User: The target is cell division protein ZapA, from Pseudomonadota.

Target sequence: MAQVTVTINSREYPIACESGQEARIMQLAGVLEEKARLLKDISGQISENMLLAMIGILVADDLLEARKNNPAPVAPAGEDAARTAAADRELSARLRVVSEKIKAVAKQIESL

Starting binder: SREAAEMRILWAIVAIFQDLAKLEAALNAQGPTRATRQLRRRLRELQRQAETLKANYLRVVRNS

Computed backbone of the complex, before any changes:
Amino acid sequence: MAQVTVTINSREYPIACESGQEARIMQLAGVLEEKARLLKDISGQISENMLLAMIGILVADDLLEARKNNPAPVAPAGEDAARTAAADRELSARLRVVSEKIKAVAKQIESL
Amino acid sequence: SREAAEMRILWAIVAIFQDLAKLEAALNAQGPTRATRQLRRRLRELQRQAETLKANYLRVVRNS
């Protein structure tokens, strides 16, 4: 029986594991830490339990999204103008959606 | 309630940051081109706006 200590949002969690599983546990904790970085500045406003729940929800969202999309192997290596233009339009449209979300949330904050 | 509105706004802000992180990864996967340089500039602007949004939210919530 082995133990690995992982760090999530600057807090340490000792995890018991079978010998040889330490690297895997550290890798999984790294995914959680990535989500924790998105929540860094708000962590003082919520309990540790709520923070961990939010991290779990963000990871679950990624999981459900991955199940829907059935990952494509490799993006096309070659480029042509039509494919590149389509990819650029897609990314531009996504950026506009985020811009509108920011504006909407700004108004909601003003209503507080 | 005020608490419910604060939580809804918090989640919306978190979702914005997650969307931006995914967009950054997608742009990085395309590599540097003339078009992606313009899109990266727009992404950085939205990232700054999102940081301001988060700071404003925290200020309003802390002062209540």

All structures and binding effects here are computed rather than measured, however plausible they seem. What does R2A do to the binder?

Model: The modelled interaction stays about the same. In the first helix, R2 rests against the target's L112, and alanine gives up that contact, which therefore seems dispensable. The start remains the parent sequence.

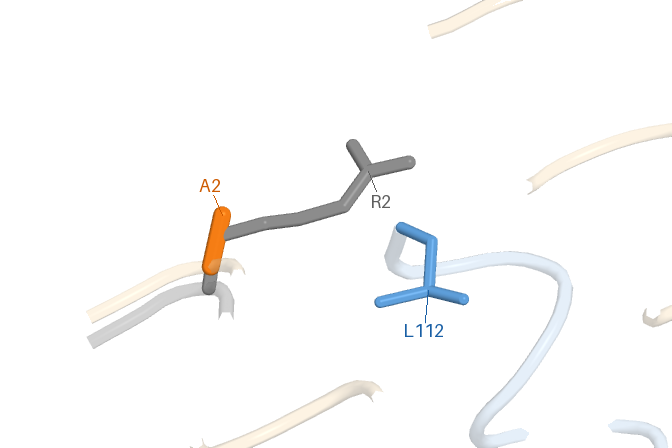
R2A beside target L112, with the old side chain gray, the new one orange and target residues blue. In every panel, a dashed line is a polar contact in that particular model; the text counts only contacts that most of the models share.

User: What about I9M/I13E/K22M?

Model: The modelled interaction gets weaker, so the changes are dropped. M9 keeps isoleucine's contacts with target Q108, I109 and L112, but E13 loses the hydrophobic contact with target V105, and M22 cannot form lysine's salt bridge to target D62. Either loss could matter, as could binder R2 and E6 leaving target L112.

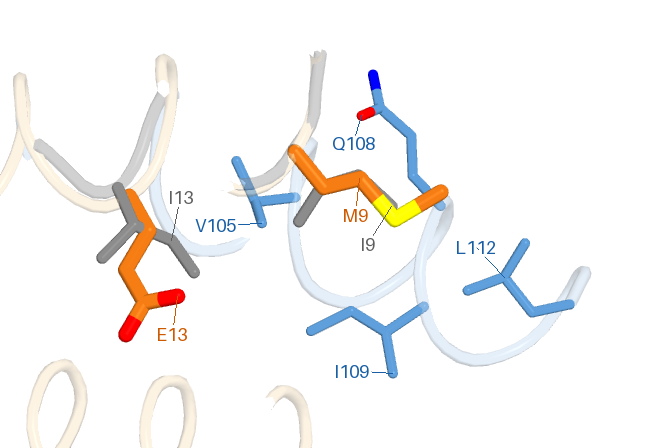
I9M and I13E with target V105, Q108, I109 and L112.

User: And I9K/D19W/E51R?

Model: This design's modelled interaction is far weaker, and it is discarded. Of isoleucine's three partners, K9 retains only target Q108, plausibly because a charged side chain suits I109 and L112 poorly. W19 still meets target V98 but loses the salt bridge to K101. R51 removes a negative charge near target D41, yet makes no lasting contact.

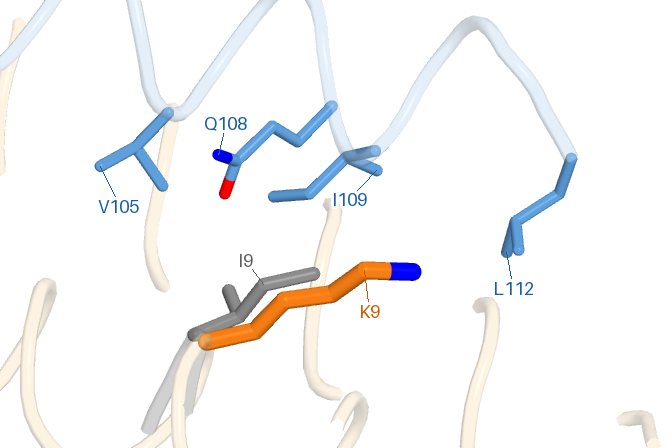
I9K with target V105, Q108, I109 and L112.

User: How does I9Y/I16G/R42M fare?

Model: Again the modelled interaction gets much weaker, and the parent sequence stands. Y9 no longer reaches target I109, while M42 stays against target L95 and adds R96. G16 gives up isoleucine's contacts with target K101, I102 and V105. Glycine also tends to destabilize helices, making it a likely contributor, though it is not tested alone.

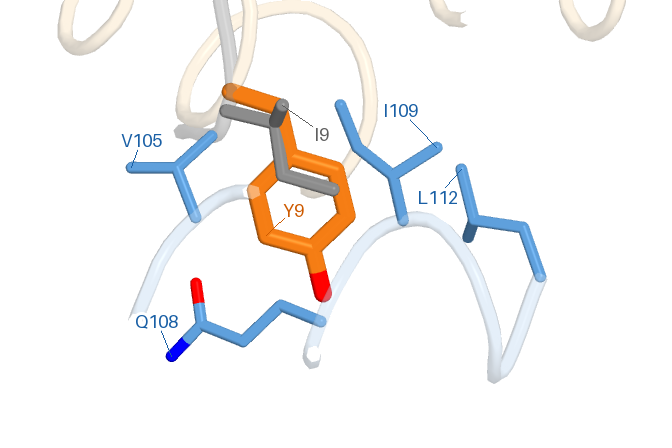
I9Y with target V105, Q108, I109 and L112.

User: What happens with L10A?

Model: There is little difference in the modelled interaction, so leucine stays. L10 lies against target I42 and M54, whereas alanine only grazes I42. This hydrophobic contact apparently contributes little.

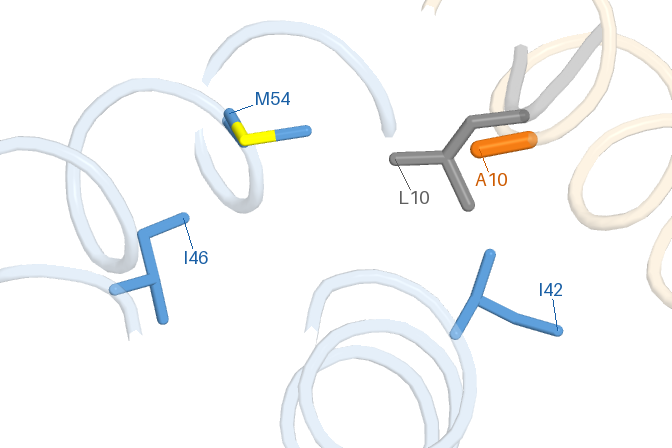
L10A with target I42, I46 and M54.

User: And L46I, in the second helix?

Model: The modelled interaction holds level, and the change is not kept. Leucine touches target L95, V98, S99 and I102, while isoleucine, which branches closer to the backbone, retains only L95. The contacts do not explain why that loss costs so little.

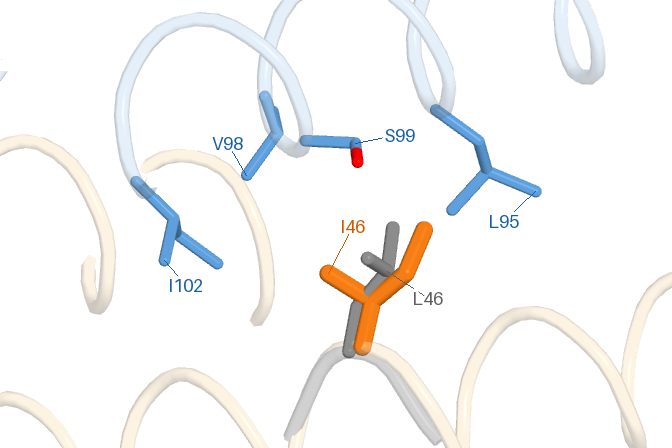
L46I with target L95, V98, S99 and I102.

User: What does Q18N do?

Model: The modelled interaction gets stronger. In the first helix, Q18 hydrogen-bonds to target D62. Asparagine, one carbon shorter, bonds to target K35 instead and settles against the target's L38 and L58. The shorter amide seems to fit this spot better, combining a polar bond with close packing. This design becomes the parent sequence.

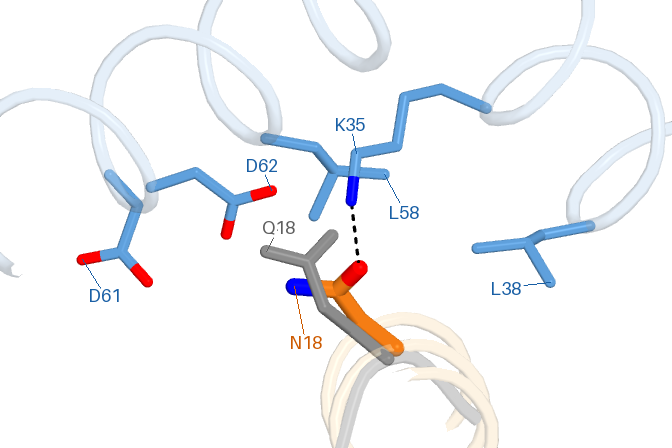
Q18N with target K35, L38, L58, D61 and D62.

User: What about A15Q/L27V/Q49E on that background?

Model: Together they make the modelled interaction stronger, and all three enter the parent sequence. Position 15 has no stable target contact before or after, V27 largely withdraws from target L91, and E49 lies against target I102 as glutamine does. Elsewhere, binder L39 trades target L95 for L91, and binder K54 gains target I42. These shifts offer no clear explanation, and no single change can take the credit.

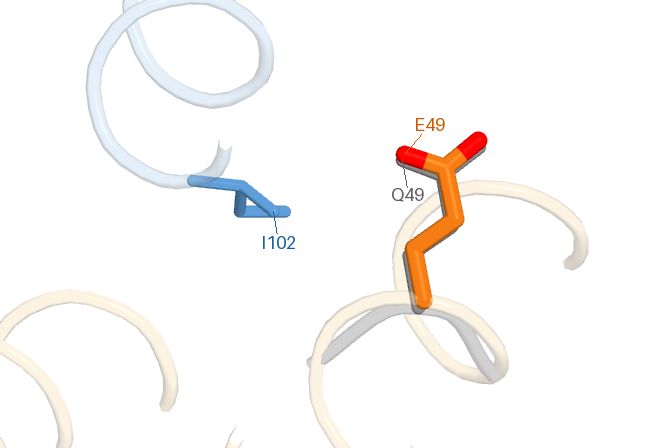
Q49E beside target I102.

User: How about A21E/V27I/V60T?

Model: The modelled interaction is essentially unchanged, so none is adopted. A21 only brushes target L38, and glutamate there sits near the like charge of target E34. I27 makes only glancing contact with target L91 and L95, while T60 preserves valine's contacts with target I109 and L112.

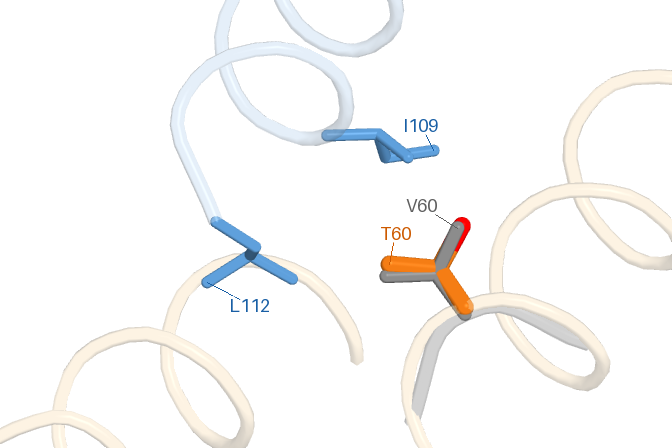
V60T with target I109 and L112.

User: What comes of V14L/L39D/L53F?

Model: A weaker modelled interaction results, and the parent sequence stays. Binder L14 keeps the target's L39 but exchanges its L58 for I42 and M54. Binder D39 hydrogen-bonds to target S92, but puts a negative charge beside target D88, where leucine makes an uncharged contact. F53 retains target I102, V105, A106 and I109. Charge repulsion or the added bulk at 14 and 53 could be responsible.

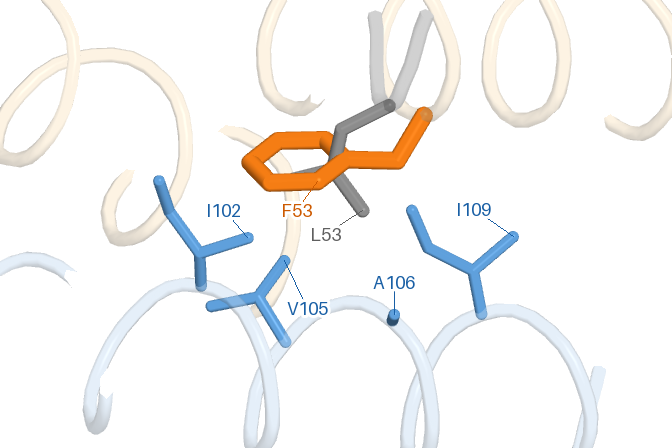
L53F with target I102, V105, A106 and I109.

User: And D19S/A21E/Q38R?

Model: The modelled interaction neither gains nor loses appreciably, and the design is set aside. S19 loses the salt bridge to target K101 and most of the contact with V98, while E21 forms a bridge to target R37. R38 skims target S92, where glutamine has no regular partner. One bridge may offset the other, or neither may matter much.

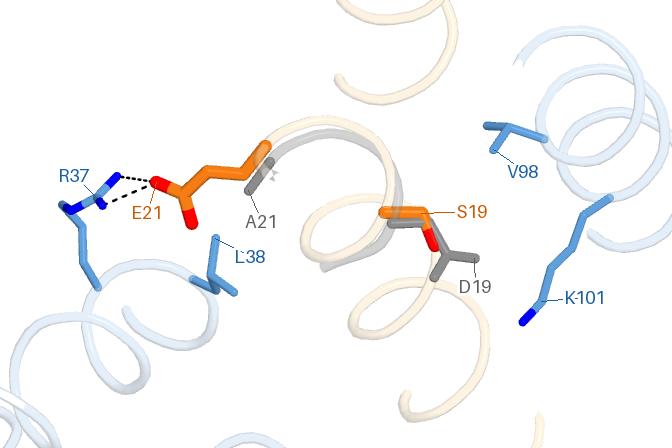
D19S and A21E with target R37, L38, V98 and K101.

User: What does T33S/L39A/L43Q do?

Model: It leaves the modelled interaction much as it is, and is not carried forward. Loop position 33 stays clear of the target. Binder A39 keeps target L91 but loses D88 and S92, and Q43 retains little of leucine's contact with target L95. This part of the second helix appears to tolerate smaller or polar neutral side chains.

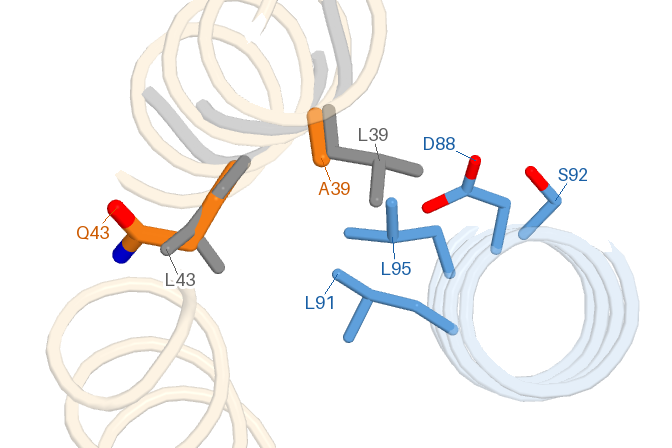
L39A and L43Q with target D88, L91, S92 and L95.

User: What about Y57H?

Model: The modelled interaction is comparable, so tyrosine remains. Both rings rest on target I109, suggesting that the smaller one suffices, even though binder V60 loses its own contact with I109.

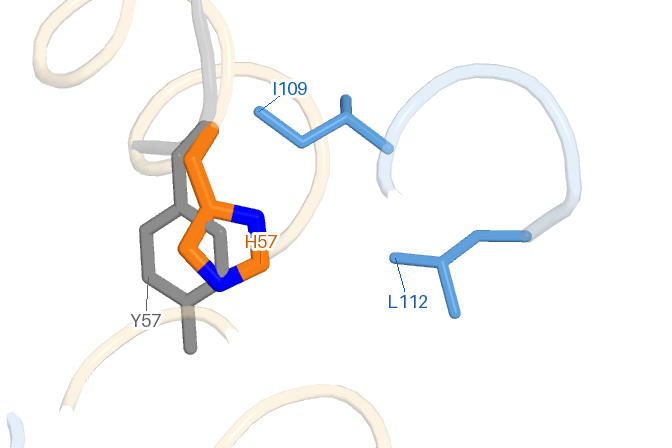
Y57H with target I109 and L112.

User: And A21E alone?

Model: No real change appears in the modelled interaction, and alanine stays. Glutamate replaces a faint contact with target L38 by a salt bridge to target R37. Such bridges can add little when water competes for both charges, which may apply here.

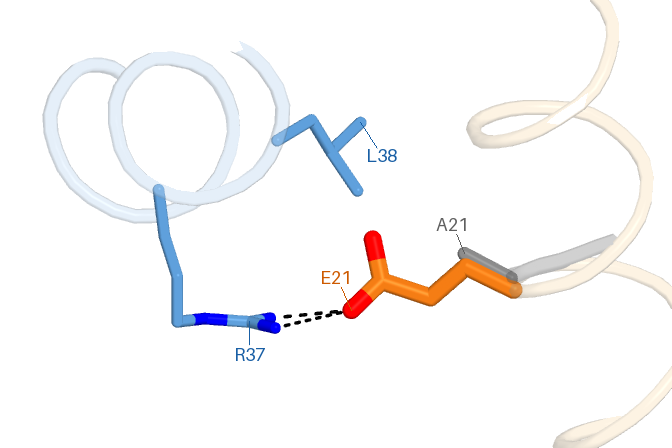
A21E with target R37 and L38.

User: How does I9K/K54L/L58D turn out?

Model: The modelled interaction gets weaker, leaving the parent sequence in place. K9 loses target I109. Binder L54 still touches target D41, but lacks lysine's salt bridge to it and the contact with I42. Binder D58 keeps little of leucine's contact with target Q45. Every design changing I9 has a weaker modelled interaction and loses the R2 and E6 contacts with target L112, but each carries other changes too.

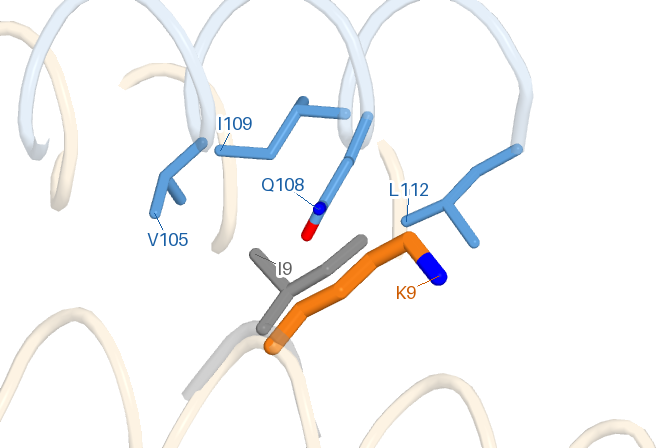
I9K with target V105, Q108, I109 and L112.

User: What about A35D/R42K/L46M?

Model: The modelled interaction stays roughly level, so these are not retained. D35 loses alanine's faint contact with target D88, while binder R34 gains a salt bridge there. K42 lies against target L95 as arginine does. M46 keeps target L95 and S99 but releases V98 and I102, again suggesting that position 46 accepts different hydrophobic shapes.

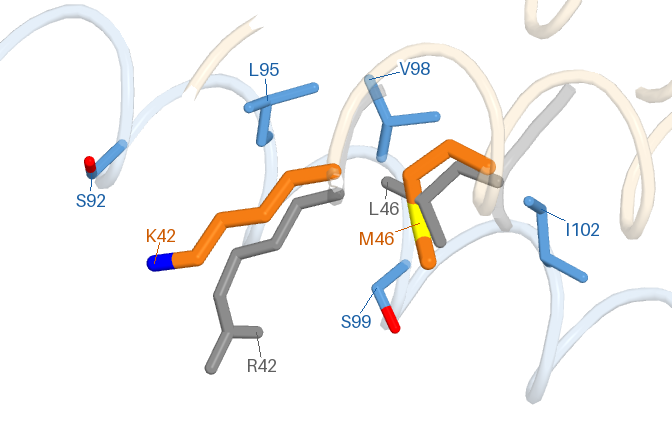
L46M and R42K with target S92, L95, V98, S99 and I102.

User: And V60T by itself?

Model: It makes no appreciable difference to the modelled interaction, and valine stays. Threonine has a similar branched shape and meets the same target residues, I109 and L112, so its hydroxyl seems tolerated.

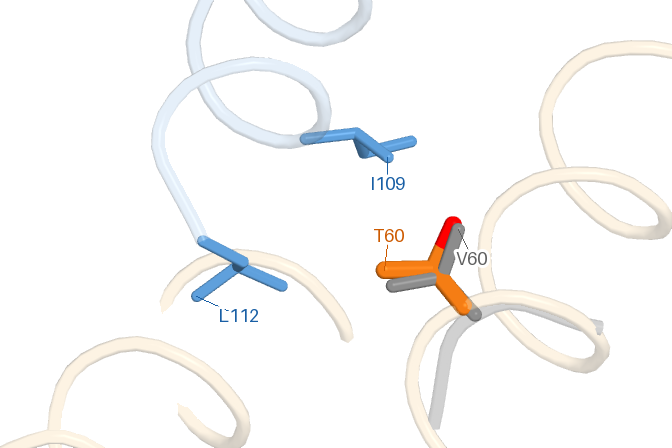
V60T with target I109 and L112.

User: Which design is best overall, and what does this target want from a binder?

Model: The best carries A15Q/Q18N/L27V/Q49E, with a stronger modelled interaction than the start and a confidently predicted interface.

Best binder: SREAAEMRILWAIVQIFNDLAKLEAAVNAQGPTRATRQLRRRLRELQREAETLKANYLRVVRNS

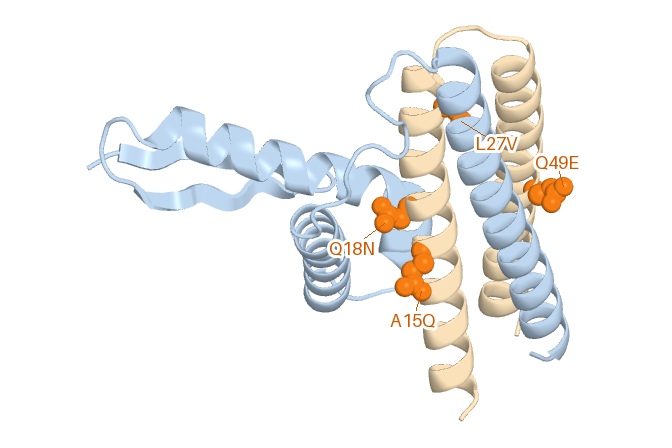
The final complex, with the target pale blue, the binder pale orange and side chains differing from the start as orange spheres.

The predictions favor hydrophobic side chains along the target helix running from L91 to I109, supplied by binder I9, I13, I16, L20, L23, L46 and L53. Binder W11 and V14 cover a second patch, comprising the target's L39, M54, I57 and L58. Beside it, the clearest preference is for asparagine over glutamine at binder position 18, bonding to target K35. Binder K22 and K54 supply positive charges for the target's acidic residues, K22 meeting D61, D62 and E65, and K54 meeting D41.

Binder positions 2, 10, 21, 46, 57 and 60 each tolerate the single change tried, and an extra salt bridge to target R37 brings no predicted gain. The predictions lean against charges at binder positions 9 and 13, glycine at 16, aspartate at 39 or 58, and removing the lysines at 22 and 54, though each of these cautions rests on designs with several changes.